Side-chain choices in a minibinder for acylphosphatase

The target is an acylphosphatase from Planctomycetota, or possibly one domain of that protein. The binder is an 86-residue minibinder. All structures and binding outcomes here are computed, and none comes from an experiment.

Target sequence: MIPTSQTTSERVVFLGRVQGVGFRQRTRSLARRFPVIGYVRNQADGSVELVVQGPMTGVNGLIEAIEADFAGMISQSERQPWPRSEEFAGFDIRF

Starting binder: MGLFGLFSSPRERAMAKAHKKIIRLLSKGKKKEARAAMREYKRKFGLNEREAIKVLRKLLRKIPEVPPGSVEEDAEIIWEKIAEVR

Here is the predicted structure of the unmutated complex.
Amino acid sequence: MIPTSQTTSERVVFLGRVQGVGFRQRTRSLARRFPVIGYVRNQADGSVELVVQGPMTGVNGLIEAIEADFAGMISQSERQPWPRSEEFAGFDIRF
Amino acid sequence: MGLFGLFSSPRERAMAKAHKKIIRLLSKGKKKEARAAMREYKRKFGLNEREAIKVLRKLLRKIPEVPPGSVEEDAEIIWEKIAEVR
């Protein structure tokens, strides 16, 4: 579903060797290059959750940059639309 | 955590208490409060990365929501936020 403001909102779950390898820090650094807001956090099952909102080109650009940087470490990326229910002040790492 | 044996130094115990407050505020998304706590931390303890990471590592190992494999990374992330705050 496309947001009324011409933005999209997605949740992405990254599987693989994605915790303890600088994934969240690199994601935050990369996110600064795109007009996106949201968060990235580790999940208890060993995966990393990304919730990201912004223009479709920005959201896609961020995801593509992450997948490029971690190509040998990500085993699977699961993308889904995500409801815009939370206010974000920017893009941050969540604990 | 909270055990006296975990942090034998009064300075380290004070640092741990300040870090716990910062982590709680960050996890709740209370950005203004977290920034204020980080400024107070910098004023009170200065910026010694090795010292801060040592305390953060011990503290983070005791937080159930923090996966053991994430402890070093989480410590680095929190330290960077503190070092960057104006």

The site on the target takes in a loop from Q19 to G22, helical residues R24, Q25, R28 and R32, strand residues R41 and N42, and the stretch from E86 to the final residue, F95. Each variant carries replacements in the binder and is compared with the reference, the best design so far, which at first is the starting binder.

Would I77V disrupt binding to the target? Yes, binding is predicted to suffer. In the binder's fourth helix, I77 lies against target Q25, I93 and F95. The variant has no reliably modelled placement, perhaps because valine, one carbon shorter, fills this space less well. I77 stays.

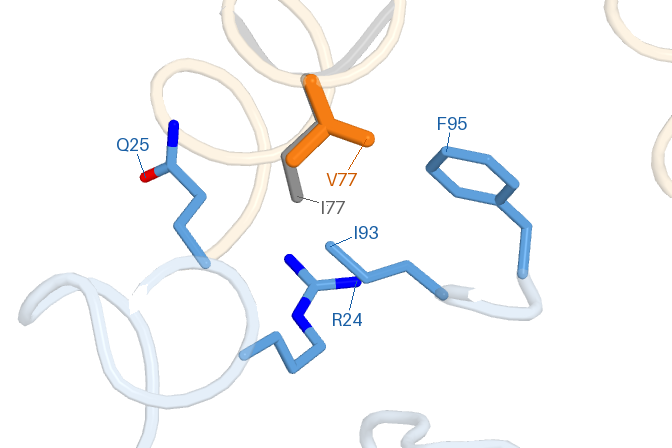
I77V, overlaid on the reference pose, near target Q25, I93 and F95, with the old side chain gray, the new one orange and target residues blue. Throughout, dashed lines are the polar contacts of just the one model drawn; the text counts only contacts that most of the models share.

After E73T+E76N+E80Q, how well does this binder bind? Probably less well than before, and its position becomes uncertain. All three sit in helix 4. E73 hydrogen-bonds to the backbone of target G22 and forms a salt bridge with target R24, whereas E76 has no lasting contact and E80 only grazes target Q25. Losing E73 is the likeliest cause, though it is not isolated. The reference stands.

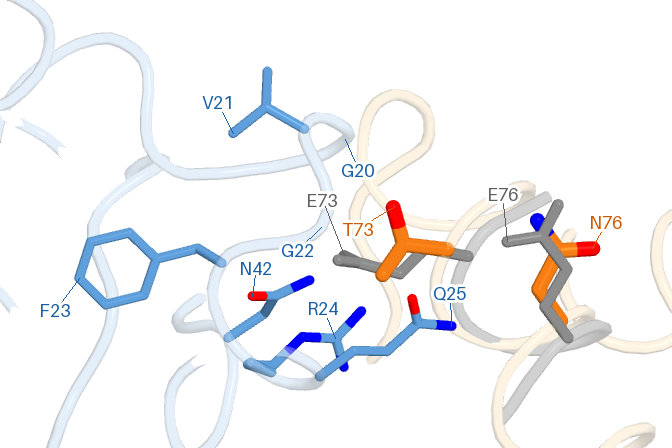
E73T and E76N near target G22, R24 and Q25.

Is L26S+M38L+E84D positive, negative or null for affinity? Positive, most likely. Position 26, in helix 1, rests against target F95 as either leucine or serine, and the binder's S27 now joins it. An unfavorable approach of binder K81 to target R28, both positively charged, disappears. Positions 38, in helix 2, and 84, in helix 4, make no lasting contact before or after. The credit cannot be divided, and all three replacements enter the reference.

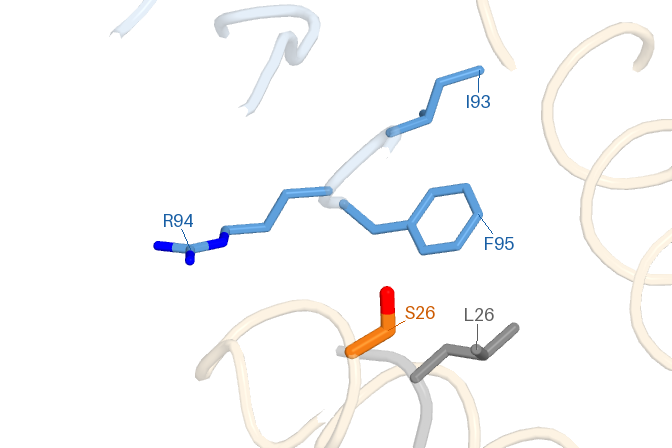
L26S beside target I93, R94 and F95.

Does S26Y damage the interface? Yes, binding likely suffers. Tyrosine still meets target F95, but binder S27 loses that contact and binder K81 again nears target R28. The bulky ring seems to undo the fit reached with serine, so S26 is kept.

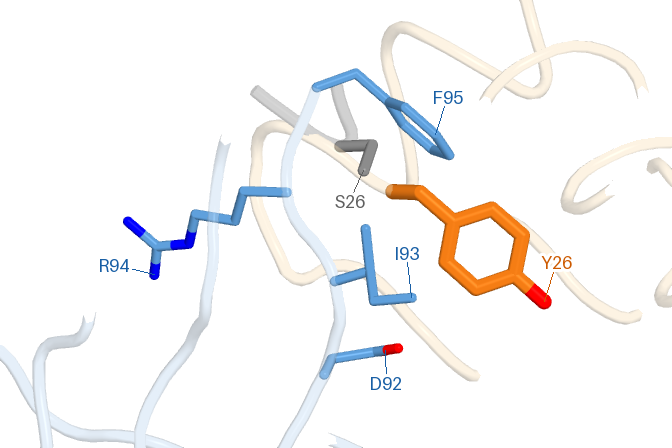
S26Y beside target D92, I93, R94 and F95.

What does G29L+S70A do to binding? It is predicted to impair it. The binder's loop residue G29 only skims target E86 and R94, while leucine there reaches target F88. In helix 4, alanine gives up the hydrogen bond from S70 to target N42 and just brushes target R24 and N42. The lost bond may outweigh the new packing, or the loop may need glycine's flexibility. Neither replacement is kept.

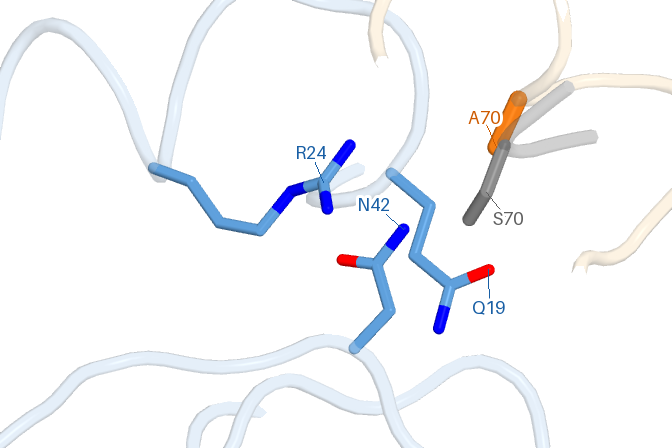
S70A near target Q19, R24 and N42.

Would S70I be a gain or a loss for binding? A large predicted loss, with no dependable bound arrangement. Isoleucine has no hydroxyl to continue the hydrogen bond to target N42, which this reference may rely on. The reference is unchanged.

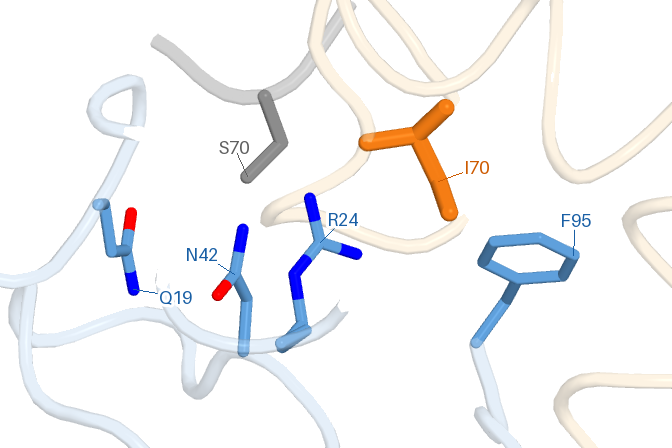
S70I near target Q19, R24, N42 and F95.

Would S26A+D74E+K81F disrupt binding? Yes, severely, by prediction, and the binder cannot be placed with confidence. In the reference, S26 touches target F95. Along helix 4, D74 pairs with target R24 while lying against F95, and K81 pairs with target D92. Glutamate keeps the charge but lengthens the reach, and phenylalanine cannot form a salt bridge. Any of the three could be responsible, and all are dropped.

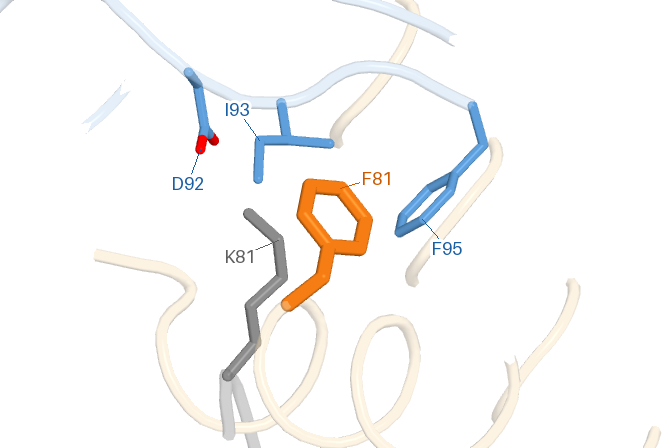
K81F, overlaid on the reference pose, near target D92, I93 and F95.

After D74K+I78M, how well does this binder bind? Probably far less well, with no trustworthy pose. Lysine would put a positive charge where D74 attracts target R24. Methionine swaps the branched I78, in helix 4 against target F95, for a more flexible chain. Charge reversal is the more obvious suspect, but the effects are not separated. Both original residues remain.

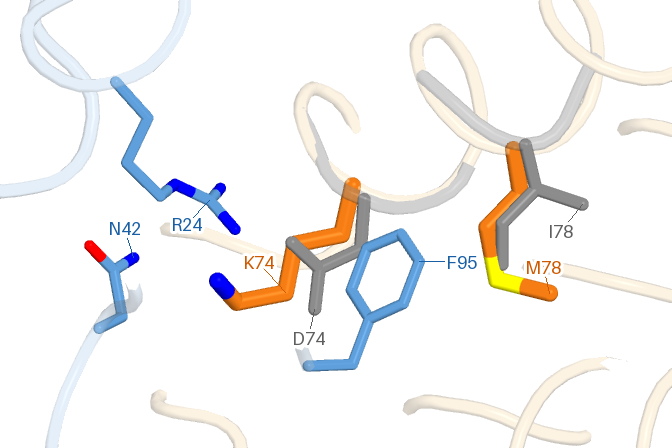
D74K and I78M, overlaid on the reference pose, near target R24, N42 and F95.

How does I77V+I78V rate for affinity? Strongly negative, most likely, and the modelled placement is unreliable. Both isoleucines lie against target F95, with I77 also reaching target Q25 and I93. Shortening both plausibly leaves the aromatic ring poorly covered, in line with the setback from I77V alone. The isoleucines stay.

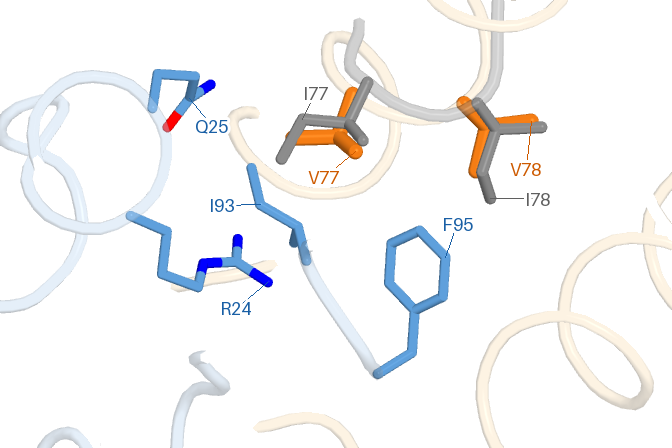
I77V and I78V near target Q25, I93 and F95.

Does S26V+G29A+K31R damage the interface? Yes, binding likely suffers badly. S26 sits against target F95, G29 grazes target E86 and R94, and K31, in helix 2, grazes target A89. Each replacement adds bulk, but without a credible model of the complex the contacts cannot show which matters. The reference holds.

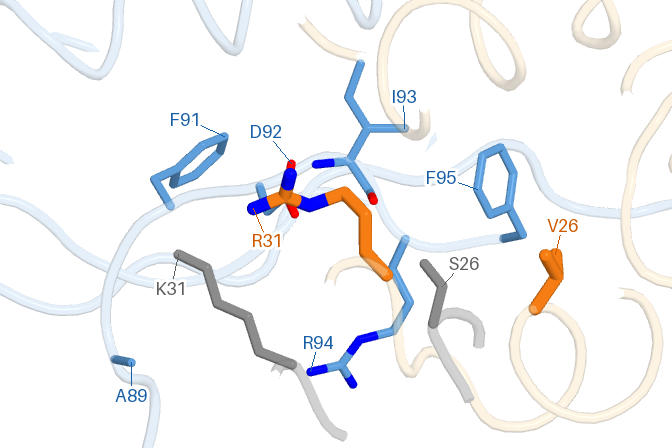
K31R and S26V, overlaid on the reference pose, near target A89, D92 and F95.

What does K81Y+D84E do to binding? It is predicted to enhance it. K81 offered a salt bridge to target D92. Tyrosine hydrogen-bonds to target R28, D92 and the backbone of I93, and also lies against R28. Where D84 made no lasting contact, the longer glutamate, restored from the start, forms salt bridges with target R28 and R32.

Elsewhere in the binder, S26 gains a hydrogen bond to the backbone of target F95, and K31 packs and pairs with target D92. Binder S27 stops packing against F95, S70 loses its bond to target N42, and E80 loses a salt bridge with R28. Both replacements look useful, though neither is isolated, and the variant becomes the reference.

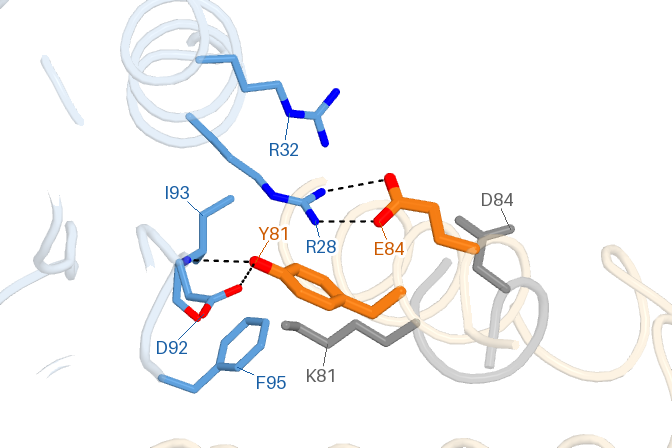
K81Y and D84E near target R28, R32, D92 and I93.

Would G29K+E73Q be a gain or a loss for binding? A heavy predicted loss, leaving the pose uncertain. E73 here hydrogen-bonds to the backbone of target G20 and G22, lies against target G20 and Q25, and pairs with target R24. Glutamine has nearly the same shape without the charge, which may explain the drop, although lysine also replaces the lightly touching loop glycine. Neither is adopted.

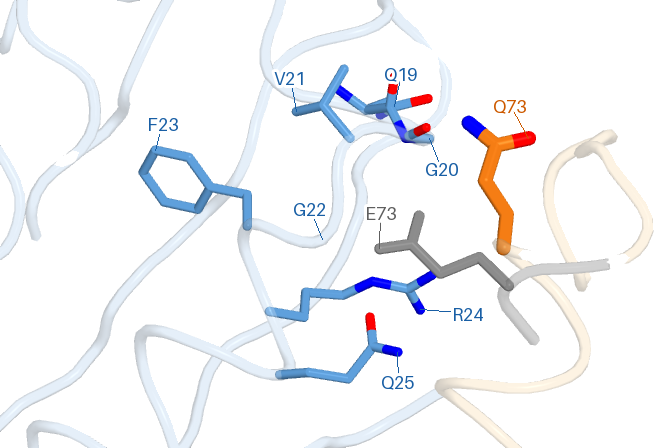
E73Q, overlaid on the reference pose, near target G20, G22, R24 and Q25.

Would S26A+G29S+K31Q disrupt binding? Yes, it is predicted to weaken greatly. Alanine loses the bond from S26 to the backbone of target F95 and merely skims target R94. S29 adds hydrogen bonds to target E86 and R94. Q31 trades the salt bridge with target D92 for a hydrogen bond and no longer packs against target A89. The new bonds apparently do not repay the losses, and the variant is set aside.

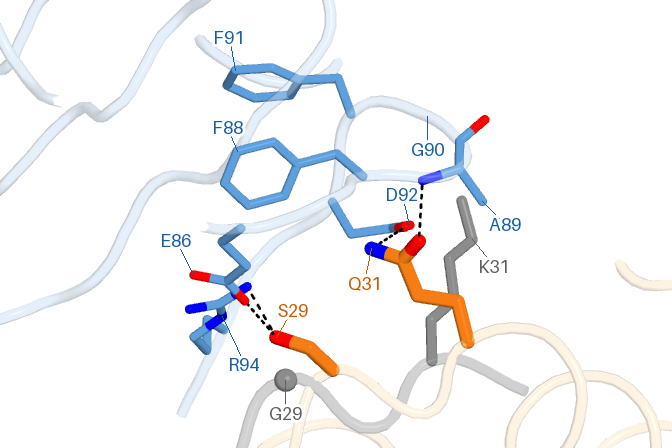
K31Q and G29S near target E86, A89, D92 and R94.

After S26N+E73H, how well does this binder bind? Probably much less well, with no convincing placement. Asparagine is larger than the serine bonded to target F95, and histidine lacks the negative charge that suits target R24 and the neighboring backbone. Either change could be costly, and the reference keeps S26 and E73.

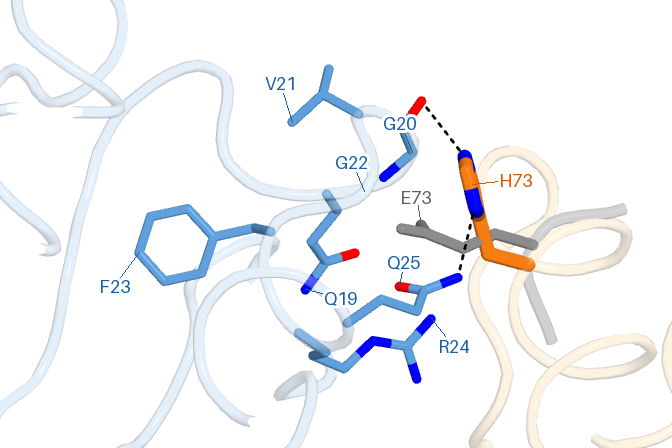
E73H near target G20, V21, G22 and R24.

How does E73P+Y81F rate for affinity? Strongly negative, most likely, and the bound position is unresolved. Proline removes the carboxylate facing target G20, G22 and R24 and may distort helix 4. Phenylalanine keeps the ring of Y81 but lacks the hydroxyl for bonding to target R28, D92 and I93. Their shares of the loss are unknown, and both are discarded.

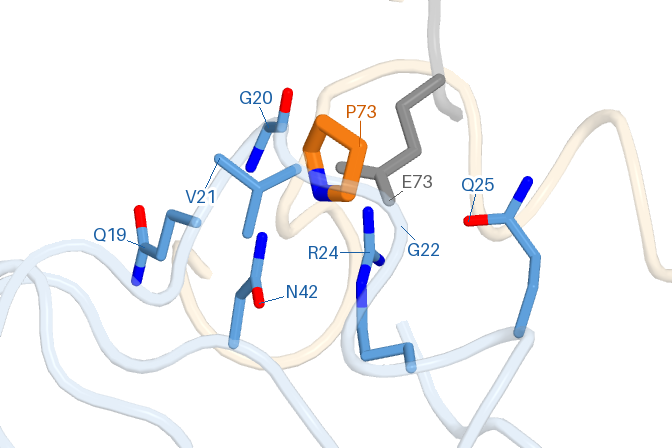
E73P, overlaid on the reference pose, near target G20, G22 and R24.

Does K31T+E80Q damage the interface? No, it likely benefits binding. Threonine gives up the packing of K31 against target A89 and D92, along with the salt bridge, and only brushes D92. Q80 grazes target R28 as well as Q25. These contacts do not explain the gain, but they suggest that the K31 salt bridge is dispensable. Both replacements join the reference.

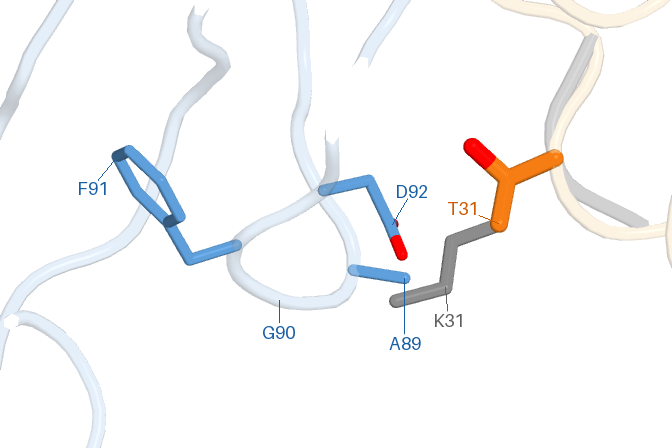
K31T near target A89, F91 and D92.

What does S70I do to binding in this reference? It is predicted to enhance it. S70 now only skims target N42, and isoleucine packs against target Q19. The same replacement fared very poorly when serine held a hydrogen bond to N42. With that bond already gone, the added packing probably comes at little cost. I70 is carried forward.

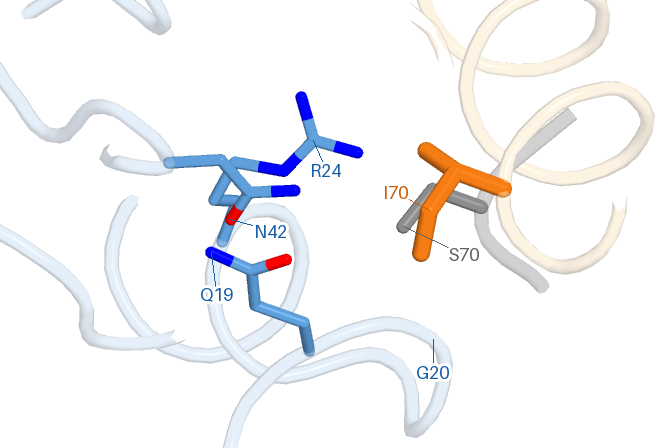
S70I near target Q19, G20, R24 and N42.

Would S27D be a gain or a loss for binding? A large predicted loss. In helix 1, S27 lightly touches target R41, R94 and F95, and aspartate retains only the touch on F95. Binder S26 loses its bond to the F95 backbone, while binder E73 shifts a backbone hydrogen bond from target V21 to G20. Since F95 ends the modelled chain, its terminal carboxylate may repel aspartate. S27 stays.

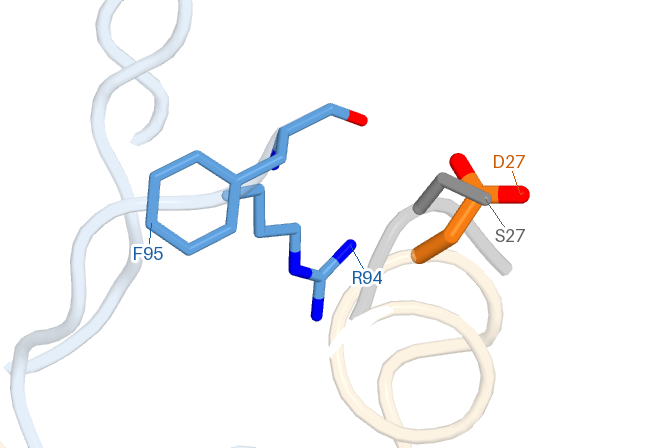
S27D beside target R94 and F95.

The best design overall carries L26S+K31T+M38L+S70I+E80Q+K81Y. It is predicted to bind far better than the starting binder, with a confidently modelled interface.

Final binder: MGLFGLFSSPRERAMAKAHKKIIRLSSKGKTKEARAALREYKRKFGLNEREAIKVLRKLLRKIPEVPPGIVEEDAEIIWQYIAEVR

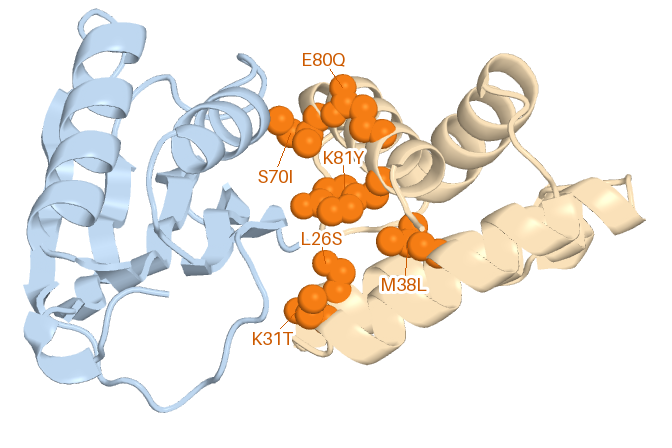
The final complex, with the target pale blue, the binder pale orange and side chains that differ from the start as orange spheres.

The predictions favor an interface carried mainly by binder helix 4. They favor glutamate at 73 for target R24 and the backbone of V21 and G22, aspartate at 74 for R24, and glutamate at 84 for target R28 and R32. Isoleucines at 77 and 78 cover target F95, and tyrosine at 81 links target R28, D92 and I93. A small hydroxyl-bearing residue at 26 bonds to the F95 backbone. Isoleucine at 70 suits target Q19, but is favored only in the background where serine has already lost its bond to N42.

The predictions disfavor valine at 77, tyrosine at 26 and aspartate at 27. Replacing G29, E73, D74 or I78 also looks risky, though that evidence comes only from variants with several replacements.